# Redesigning a nanobody against a Prolixibacter cofactor biosynthesis domain

Target sequence: MKTIITSKGSELTALFEKRFGRAAYYCIYDENSESISFIPNEQANAHGGAGTNAAGKMLELGIERIVSGDIGPKAKDVLEKFDVEMISLTDTGQTIEQIIRQLKTK

Starting nanobody sequence: EVQLVESGGGLVQPGGSLRLSCAASGGTGGIKIIGWFRQAPGKEREFVAAINLIEGTTAYADSVKGRFTISADNSKNTAYLQMNSLKPEDTAVYYCAKLGSPNRPDWGQGTLVTVSS

In silico complex, binder last:
Amino acid sequence: MKTIITSKGSELTALFEKRFGRAAYYCIYDENSESISFIPNEQANAHGGAGTNAAGKMLELGIERIVSGDIGPKAKDVLEKFDVEMISLTDTGQTIEQIIRQLKTK
Amino acid sequence: EVQLVESGGGLVQPGGSLRLSCAASGGTGGIKIIGWFRQAPGKEREFVAAINLIEGTTAYADSVKGRFTISADNSKNTAYLQMNSLKPEDTAVYYCAKLGSPNRPDWGQGTLVTVSS
């Protein structure tokens, strides 16, 4: 399963970012290979359409699950139509590493 | 290996229409999702539209909704992007890609759409 976690930074010690389309980074966790990587979200400061562009990026990357907080209705509509699972977290105090550890213990 | 080839681009006046095609060639495989993206000079590639070939569901970027229509002919493994009411801001190279796989898309050369007076 390929999972994206919205992140404030590019390291495992970075804090979780609740905003989906405006997150500075996306952490890609591939459960099959156990690989973890970070990509910058170059649409974070876009003048519009950040949510739908982010949703399109998830489809491009073959993402099956998103861990974020605030996913806008237009982005959610795209993601639901293409069977992307969405997990909403409200606790912004966790690090990316802590979230990945929780995903592994399920 | 499945290869997708874009065609149908050209020069058109504002308010005009074009139809782009995305045809599979080469190897085979169940293509489930085809997407259209575009890239204007100096900008990042952005999502335009996607279609699930099995279920027929579609999604659009907000900037093209109501003006563009994605459709497909499953017997030919071909998707189409009908672009109506074109604006200068629609000027870009348009790319199609197979989506919904953990493998990254192999981007082709694309087809250039220029909307200018």

The target is a dinitrogenase iron-molybdenum cofactor biosynthesis domain-containing protein from Prolixibacter. The site spans helical stretches from Thr52 to Leu61 and from Lys74 to Phe82, with adjoining loops and the strand residue Lys2. Acidic Glu60 and Asp83 lie among its nonpolar side chains.

All structures and outcomes here are computed, and none comes from an assay. Numbering runs sequentially along each chain, without an antibody scheme. Each trial changes the nanobody and is compared with the incumbent, the best design so far.

## Trial 1: Ile33His and Pro105Ala

In CDR1, Ile33 rests against target Phe82, while Pro105 in CDR3 lies on target Glu60. Changing both is predicted to be harmless but no help, so the starting design stays. His33 keeps the Phe82 contact, and Ala105 only grazes Glu60. Binder Lys32 gains a salt bridge to target Asp83, but binder Pro102 loses its hydrogen bond to target Lys2, so gains and losses may cancel.

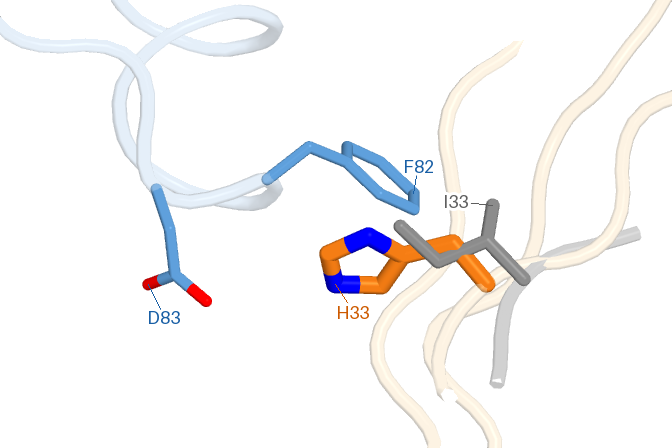
Ile33His beside target Phe82 and Asp83, with the old side chain gray, the new one orange and target residues blue. These views use one predicted model apiece and draw its polar contacts as dashes; some don't hold up in repeat predictions, and the text doesn't count them.

## Trial 2: Asn52Asp

Asn52 in CDR2 also leans on target Phe82. The aspartate variant ranks about level with the incumbent and is not kept. Asp52 makes the same contact, which suggests that a charge is tolerated here when the shape is preserved.

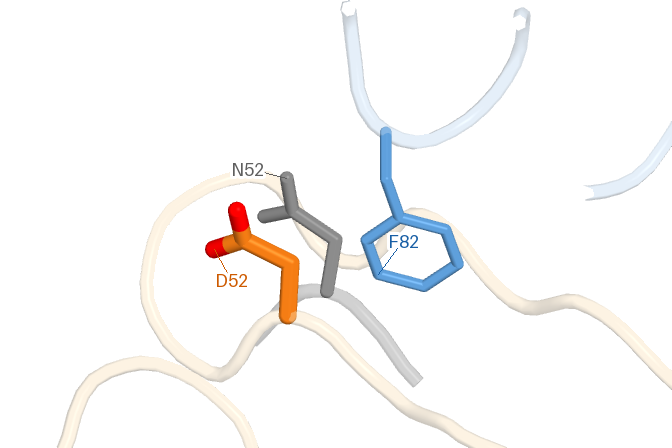
Asn52Asp next to target Phe82.

## Trial 3: Ala50Lys, Asn52Phe, Ser101Ala and Pro102Leu

Ala50 and Asn52 in CDR2 meet target Phe82. In CDR3, Ser101 brushes target Leu61 and Gly62, and Pro102 makes a backbone hydrogen bond to target Lys2. The variant is a far poorer predicted binder, with no reliable placement on the target. Crowding around Phe82 is plausible, though no single change can be blamed.

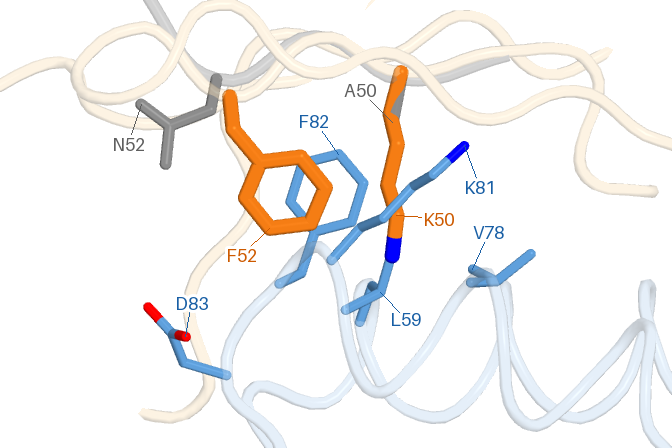
Ala50Lys and Asn52Phe laid onto the earlier design's pose, near target Leu59, Val78 and Phe82.

## Trial 4: Asn52Trp and Asn103Lys

Asn52 sits against target Phe82, whereas Asn103 in CDR3 hardly reaches target Glu60. This pair is expected to give a weaker binder. The modelled complex is too uncertain to read contacts from, but an indole may be more than position 52 can hold.

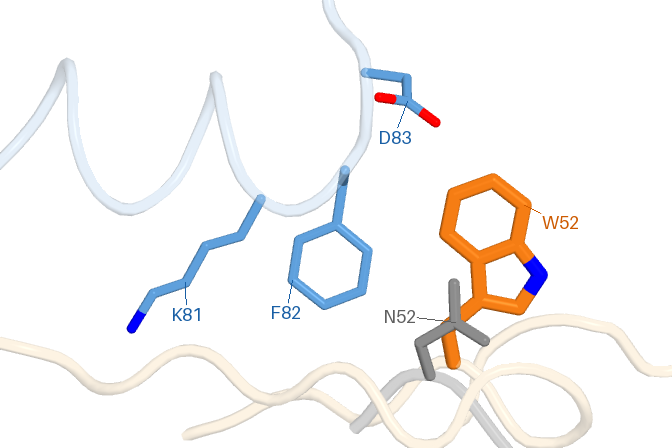
Asn52Trp with target Lys81, Phe82 and Asp83.

## Trial 5: Ala50Met and Thr58Glu

Both positions are in CDR2, where Ala50 touches target Phe82 and Thr58 forms a backbone hydrogen bond with target Lys81. The variant ranks far lower, and its docking is again unreliable. A long side chain at 50 is a suspect shared with trial 3, although Glu58 could also be responsible.

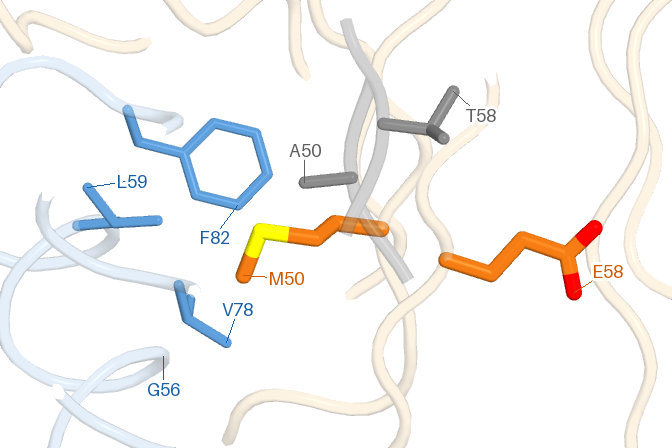
Ala50Met and Thr58Glu near target Gly56, Leu59, Val78 and Phe82.

## Trial 6: Ile33His and Glu55Arg

Ile33 contacts target Phe82, and Glu55 in CDR2 holds its negative charge close to target Asp83. The result is a better predicted binder, and it becomes the incumbent.

His33 stays on Phe82. Arg55 lies against Asp83, forms a salt bridge with it and hydrogen-bonds to the backbone of target Glu80. Binder Asn52 and Thr57 gain hydrogen bonds to the target's Lys81 backbone. Turning repulsion into attraction is the likeliest explanation, though the two changes arrive together.

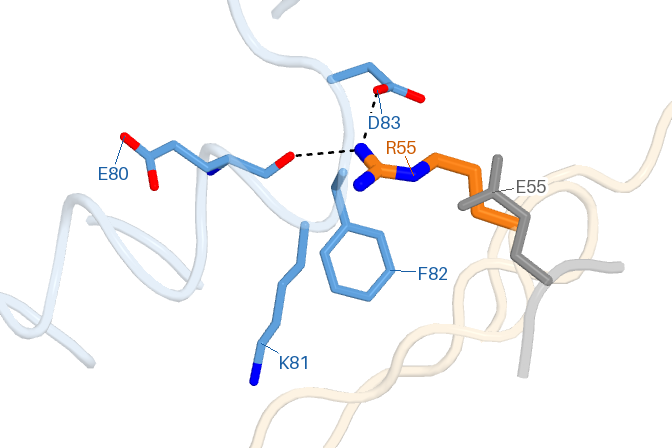
Glu55Arg with target Glu80, Lys81, Phe82 and Asp83.

## Trial 7: Pro105Ala

Pro105 rests on target Glu60. On this background, alanine is predicted to be helpful and is carried forward. Unlike proline, it has a backbone NH, which probably explains its new main-chain hydrogen bond with Glu60. In the binder's framework, Arg45 gains a salt bridge to Glu60 and Phe37 settles on target Gly56.

This design differs from the trial 1 variant only by Glu55Arg, so the arginine evidently matters.

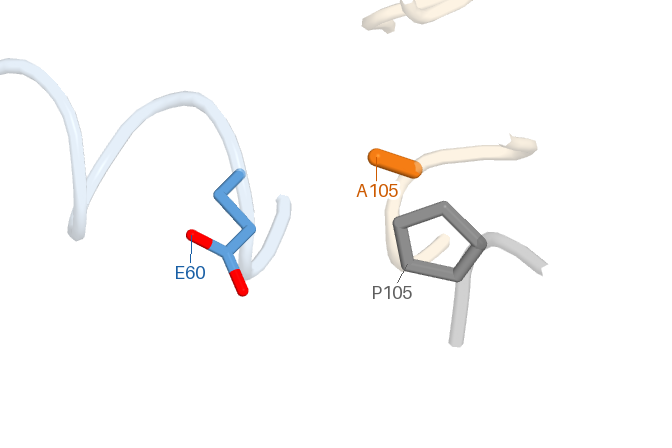
Pro105Ala at target Glu60, with the old binder laid onto the new pose.

## Trial 8: Ala50Val and Ile54Arg

Ala50 touches target Phe82, while Ile54, also in CDR2, has no consistent partner. Together the changes are predicted to be harmful. Val50 extends to target Leu59 as well, and Arg54 finds nothing steady. The binder loses the Arg55 salt bridge to target Asp83 and the Asn52 hydrogen bond to target Lys81. A second arginine may unsettle the loop, but the valine's role is not separated.

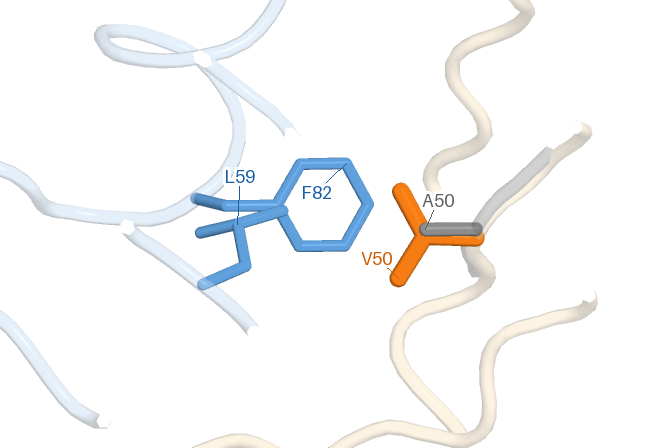
Ala50Val with target Leu59 and Phe82.

## Trial 9: His33Leu and Asn103Gly

His33 lies on target Phe82, and Asn103 skims target Glu60, Leu61 and Gly62. This variant is expected to be a much weaker binder. Leu33 still meets Phe82, and Gly103 remains marginal. Binder Ser101 leaves target Gly62 and Glu64, and framework Phe37 leaves target Gly56. Glycine may loosen CDR3, though the leucine could contribute too.

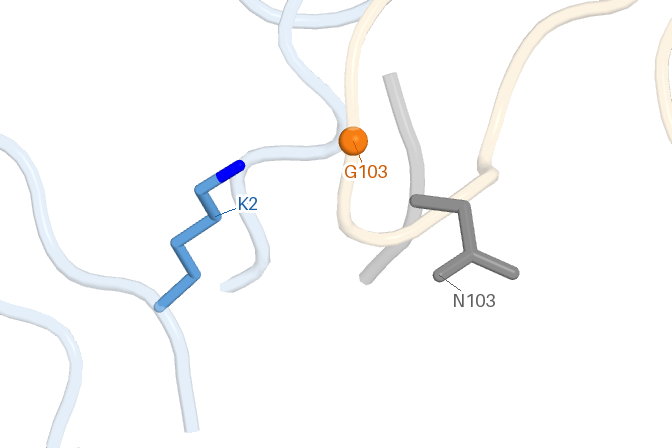
Asn103Gly near target Lys2.

## Trial 10: Asn52Arg, Leu99Asn, Pro102Ser and Asn103Leu

Asn52 touches target Phe82 and hydrogen-bonds to the Lys81 backbone. In CDR3, Leu99 packs against target Leu59, Pro102 bonds to target Lys2, and Asn103 makes only glancing contacts. The combination ranks far lower.

Arg52 keeps the old contacts and adds a salt bridge to target Asp83. However, Asn99 scarcely reaches Leu59, Ser102 loses the Lys2 bond, Leu103 has no steady partner, and binder Arg45 parts from target Glu60. Losing the nonpolar contact at 99 may be part of the cost.

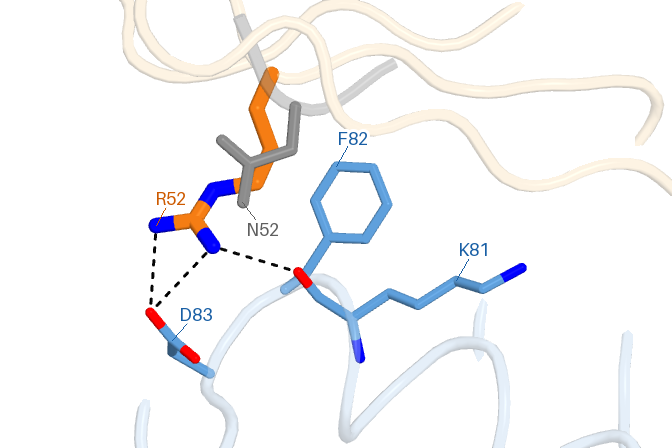
Asn52Arg beside target Lys81, Phe82 and Asp83.

## Trial 11: Ile51Ala, Thr58Ile, Leu99Phe and Arg104Lys

Ile51 in CDR2 grazes target Phe82, Thr58 bonds to target Lys81, and Leu99 meets target Leu59. Arg104 in CDR3 lies on target Leu61, near the like charge of Lys2. The set is predicted to be harmless, without displacing the incumbent.

Ala51 stays peripheral, and Ile58 retains the backbone bond, which apparently does not need threonine. Phe99 spreads across target Leu59, Glu60 and Phe82, while Lys104 keeps the Leu61 contact. The broader packing brings no net gain.

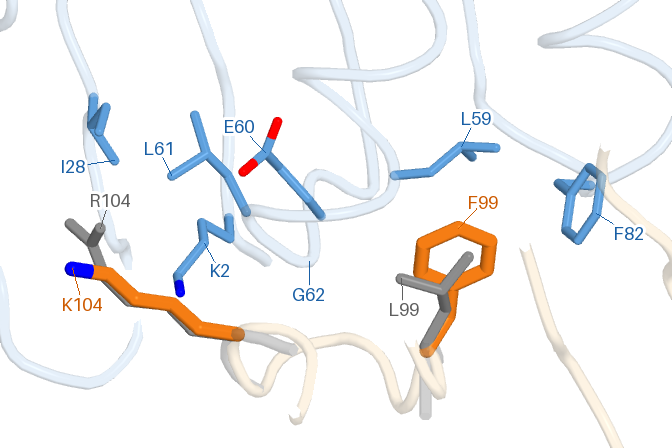
Arg104Lys and Leu99Phe among target Lys2, Leu59, Glu60, Leu61 and Phe82.

## Trial 12: Asn52Phe

Asn52 both contacts target Phe82 and hydrogen-bonds to the Lys81 backbone. Phenylalanine alone makes a far poorer predicted binder. It still touches Phe82, but the Lys81 bonds from binder positions 52 and 57 disappear, and CDR3 loses contacts with target Leu61 and Gly62. The ring probably shifts the whole binder, consistent with trials 3 and 4.

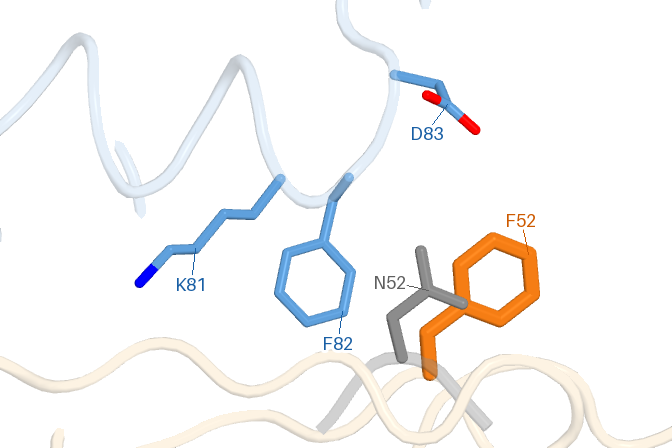
Asn52Phe against target Lys81, Phe82 and Asp83.

## Trial 13: Ile34Met, Ala50Val, Asn52Asp and Arg104Pro

Ile34 in CDR1 has no regular target contact. Ala50 and Asn52 meet target Phe82, with Asn52 also bonding to Lys81, and Arg104 rests on target Leu61 near Lys2. The variant is expected to be a stronger binder, and all four changes are carried forward.

Met34 remains out of contact, Val50 spans Leu59 and Phe82, and Pro104 touches the target only lightly. Asp52 stays on Phe82 without the Lys81 backbone bond, which binder Arg55 now makes. Better nonpolar filling and removal of a positive charge near Lys2 may both help, but neither is isolated. Since the hydrogen bond from 52 proves dispensable here, bulk better explains trial 12.

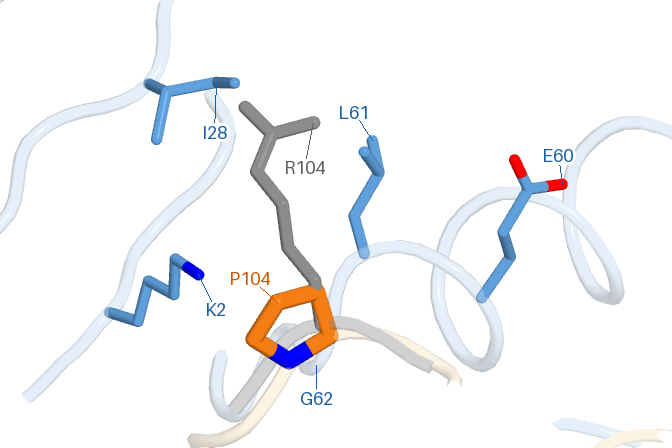
Arg104Pro near target Lys2, Glu60, Leu61 and Gly62.

## Trial 14: Thr57Asp and Asn103His

Thr57 in CDR2 leans on target Lys81, and Asn103 brushes target Leu61 and Gly62. The ranking is essentially unchanged, and the incumbent stands. Asp57 touches Lys81 without forming a salt bridge, and His103 remains at the fringe, so neither seems to add anything useful.

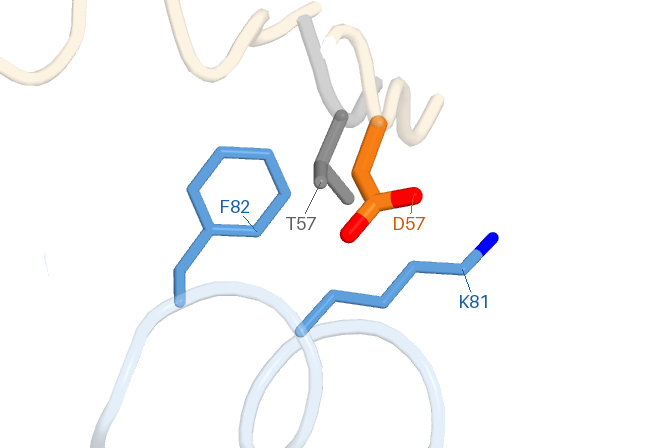
Thr57Asp with target Lys81 and Phe82.

## Trial 15: Arg55Lys, Thr58Gly, Ala59Thr and Ser101Glu

Arg55 pairs with target Asp83 and, like Thr58, hydrogen-bonds to target Lys81. Ala59 in CDR2 nestles against target Val78 and Phe82, and Ser101 sits on target Gly62. These changes are predicted to be very harmful, leaving no dependable model of the complex. Thr59 could crowd its niche, Gly58 could loosen CDR2, or Glu101 could be repelled by target Glu64, and the trial cannot distinguish among such causes.

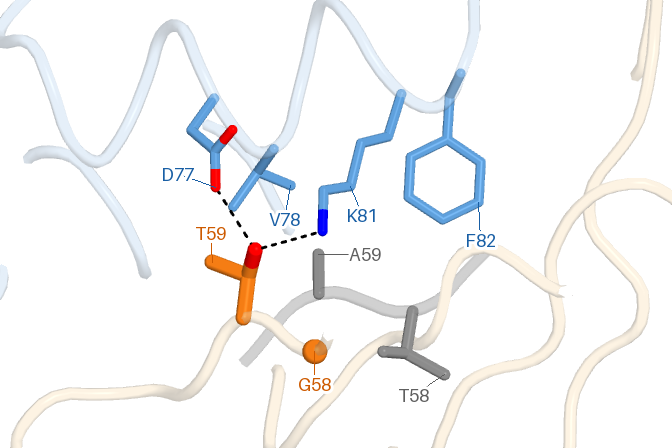
Ala59Thr and Thr58Gly near target Asp77, Val78, Lys81 and Phe82.

## Trial 16: His33Met, Asp52Leu, Ser101Phe and Asn103Arg

His33 and Asp52 contact target Phe82, Ser101 contacts target Gly62, and Asn103 is peripheral. The variant ranks lower. Met33 and Leu52 stay on Phe82, Arg103 hardly engages, and Phe101 reaches further, to target Ile63, Glu64 and Val84. Binder Arg55 loses its hydrogen bond to the target's Lys81 backbone, hinting at a disturbed CDR2 that the extra packing cannot offset.

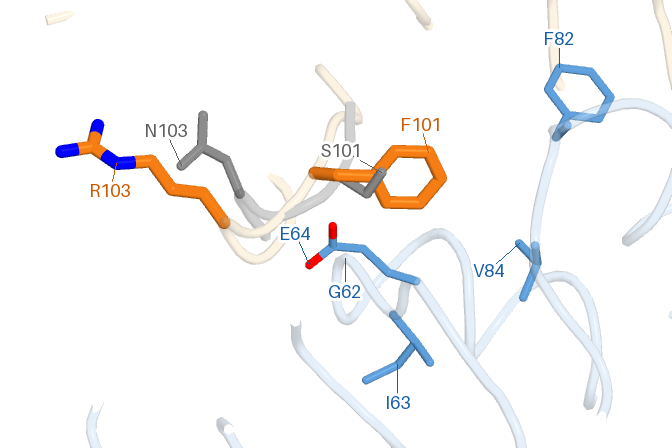
Ser101Phe and Asn103Arg near target Gly62, Ile63, Glu64 and Val84.

## Trial 17: Pro102Ile and Pro104Arg

Pro102 makes a backbone bond to target Lys2, and Pro104 skims Lys2 and the Glu60 to Gly62 stretch. Replacing both is expected to give a much weaker binder. Ile102 keeps the bond and Arg104 just reaches Glu60, but binder Ser101 and Ala105 lose their packing on target Gly62 and Glu60, respectively. The prolines may hold CDR3 in a shape that presents these neighbors.

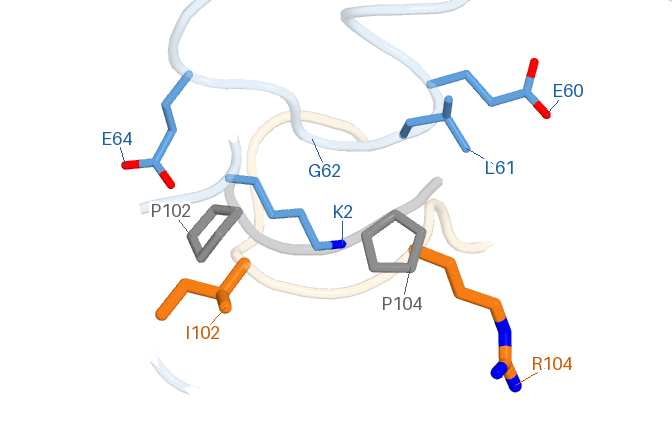
Pro102Ile and Pro104Arg near target Lys2, Glu60, Leu61, Gly62 and Glu64.

## Trial 18: Leu99Trp

Leu99 packs against target Leu59. With tryptophan, the nanobody is a poorer predicted binder. Trp99 keeps that contact and adds a hydrogen bond to the Leu59 backbone, but binder Val50 loses Leu59 and binder Thr58 loses its bond to target Lys81. Phenylalanine was tolerated in trial 11, so the larger indole may be just big enough to push CDR2 away.

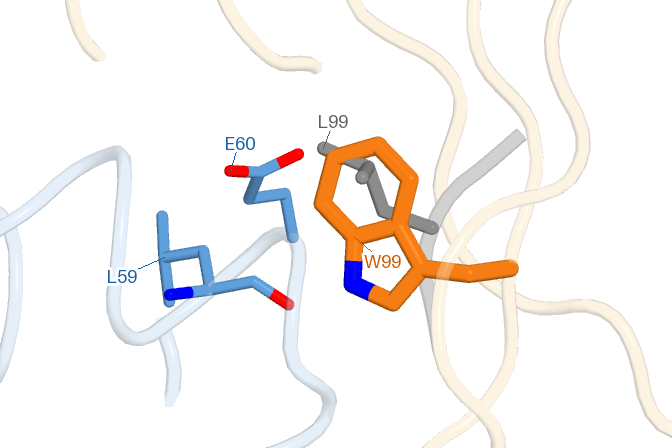
Leu99Trp with target Leu59 and Glu60.

## The best design and what the target wants

The best design comes from trial 13 and carries Ile33His, Ile34Met, Ala50Val, Asn52Asp, Glu55Arg, Arg104Pro and Pro105Ala. It ranks far higher than the start, with a confidently predicted interface.

Final nanobody sequence: EVQLVESGGGLVQPGGSLRLSCAASGGTGGIKHMGWFRQAPGKEREFVAVIDLIRGTTAYADSVKGRFTISADNSKNTAYLQMNSLKPEDTAVYYCAKLGSPNPADWGQGTLVTVSS

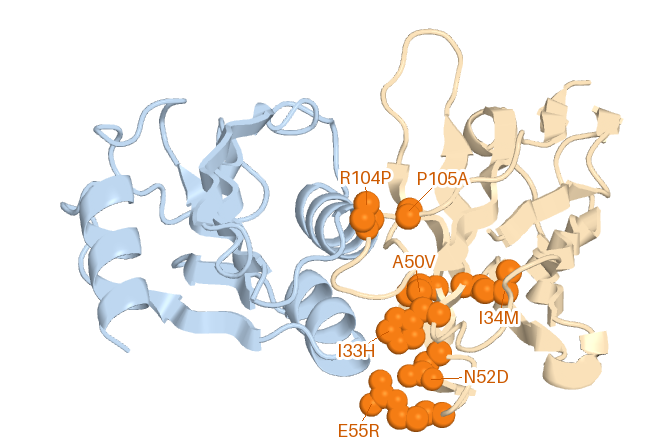
The final complex, with the target pale blue, the binder pale orange and side chains that differ from the start as orange spheres.

The predictions favor a close fit around target Phe82, Leu59 and Val78. On the binder, that means a small nonpolar residue at 50, compact aspartate or asparagine at 52, and leucine or perhaps phenylalanine at 99, with His33 and Ala59 completing the cluster.

Around this core, they favor arginine at 55 facing target Asp83, and alanine at 105 offering its backbone to target Glu60. The framework contributes too: Phe37, Arg45 and Trp107 surround Glu60, Phe47 covers target Gly56, and Asp62 pairs with target Lys74. Prolines at 102 and 104 appear to suit the edge near target Lys2.

The models argue against glutamate at 55, aromatic rings at 52 and tryptophan at 99, and, less certainly, against long side chains at 50 or a more flexible CDR3. Above all, avoid gaining a local contact at the expense of those that already seat the binder.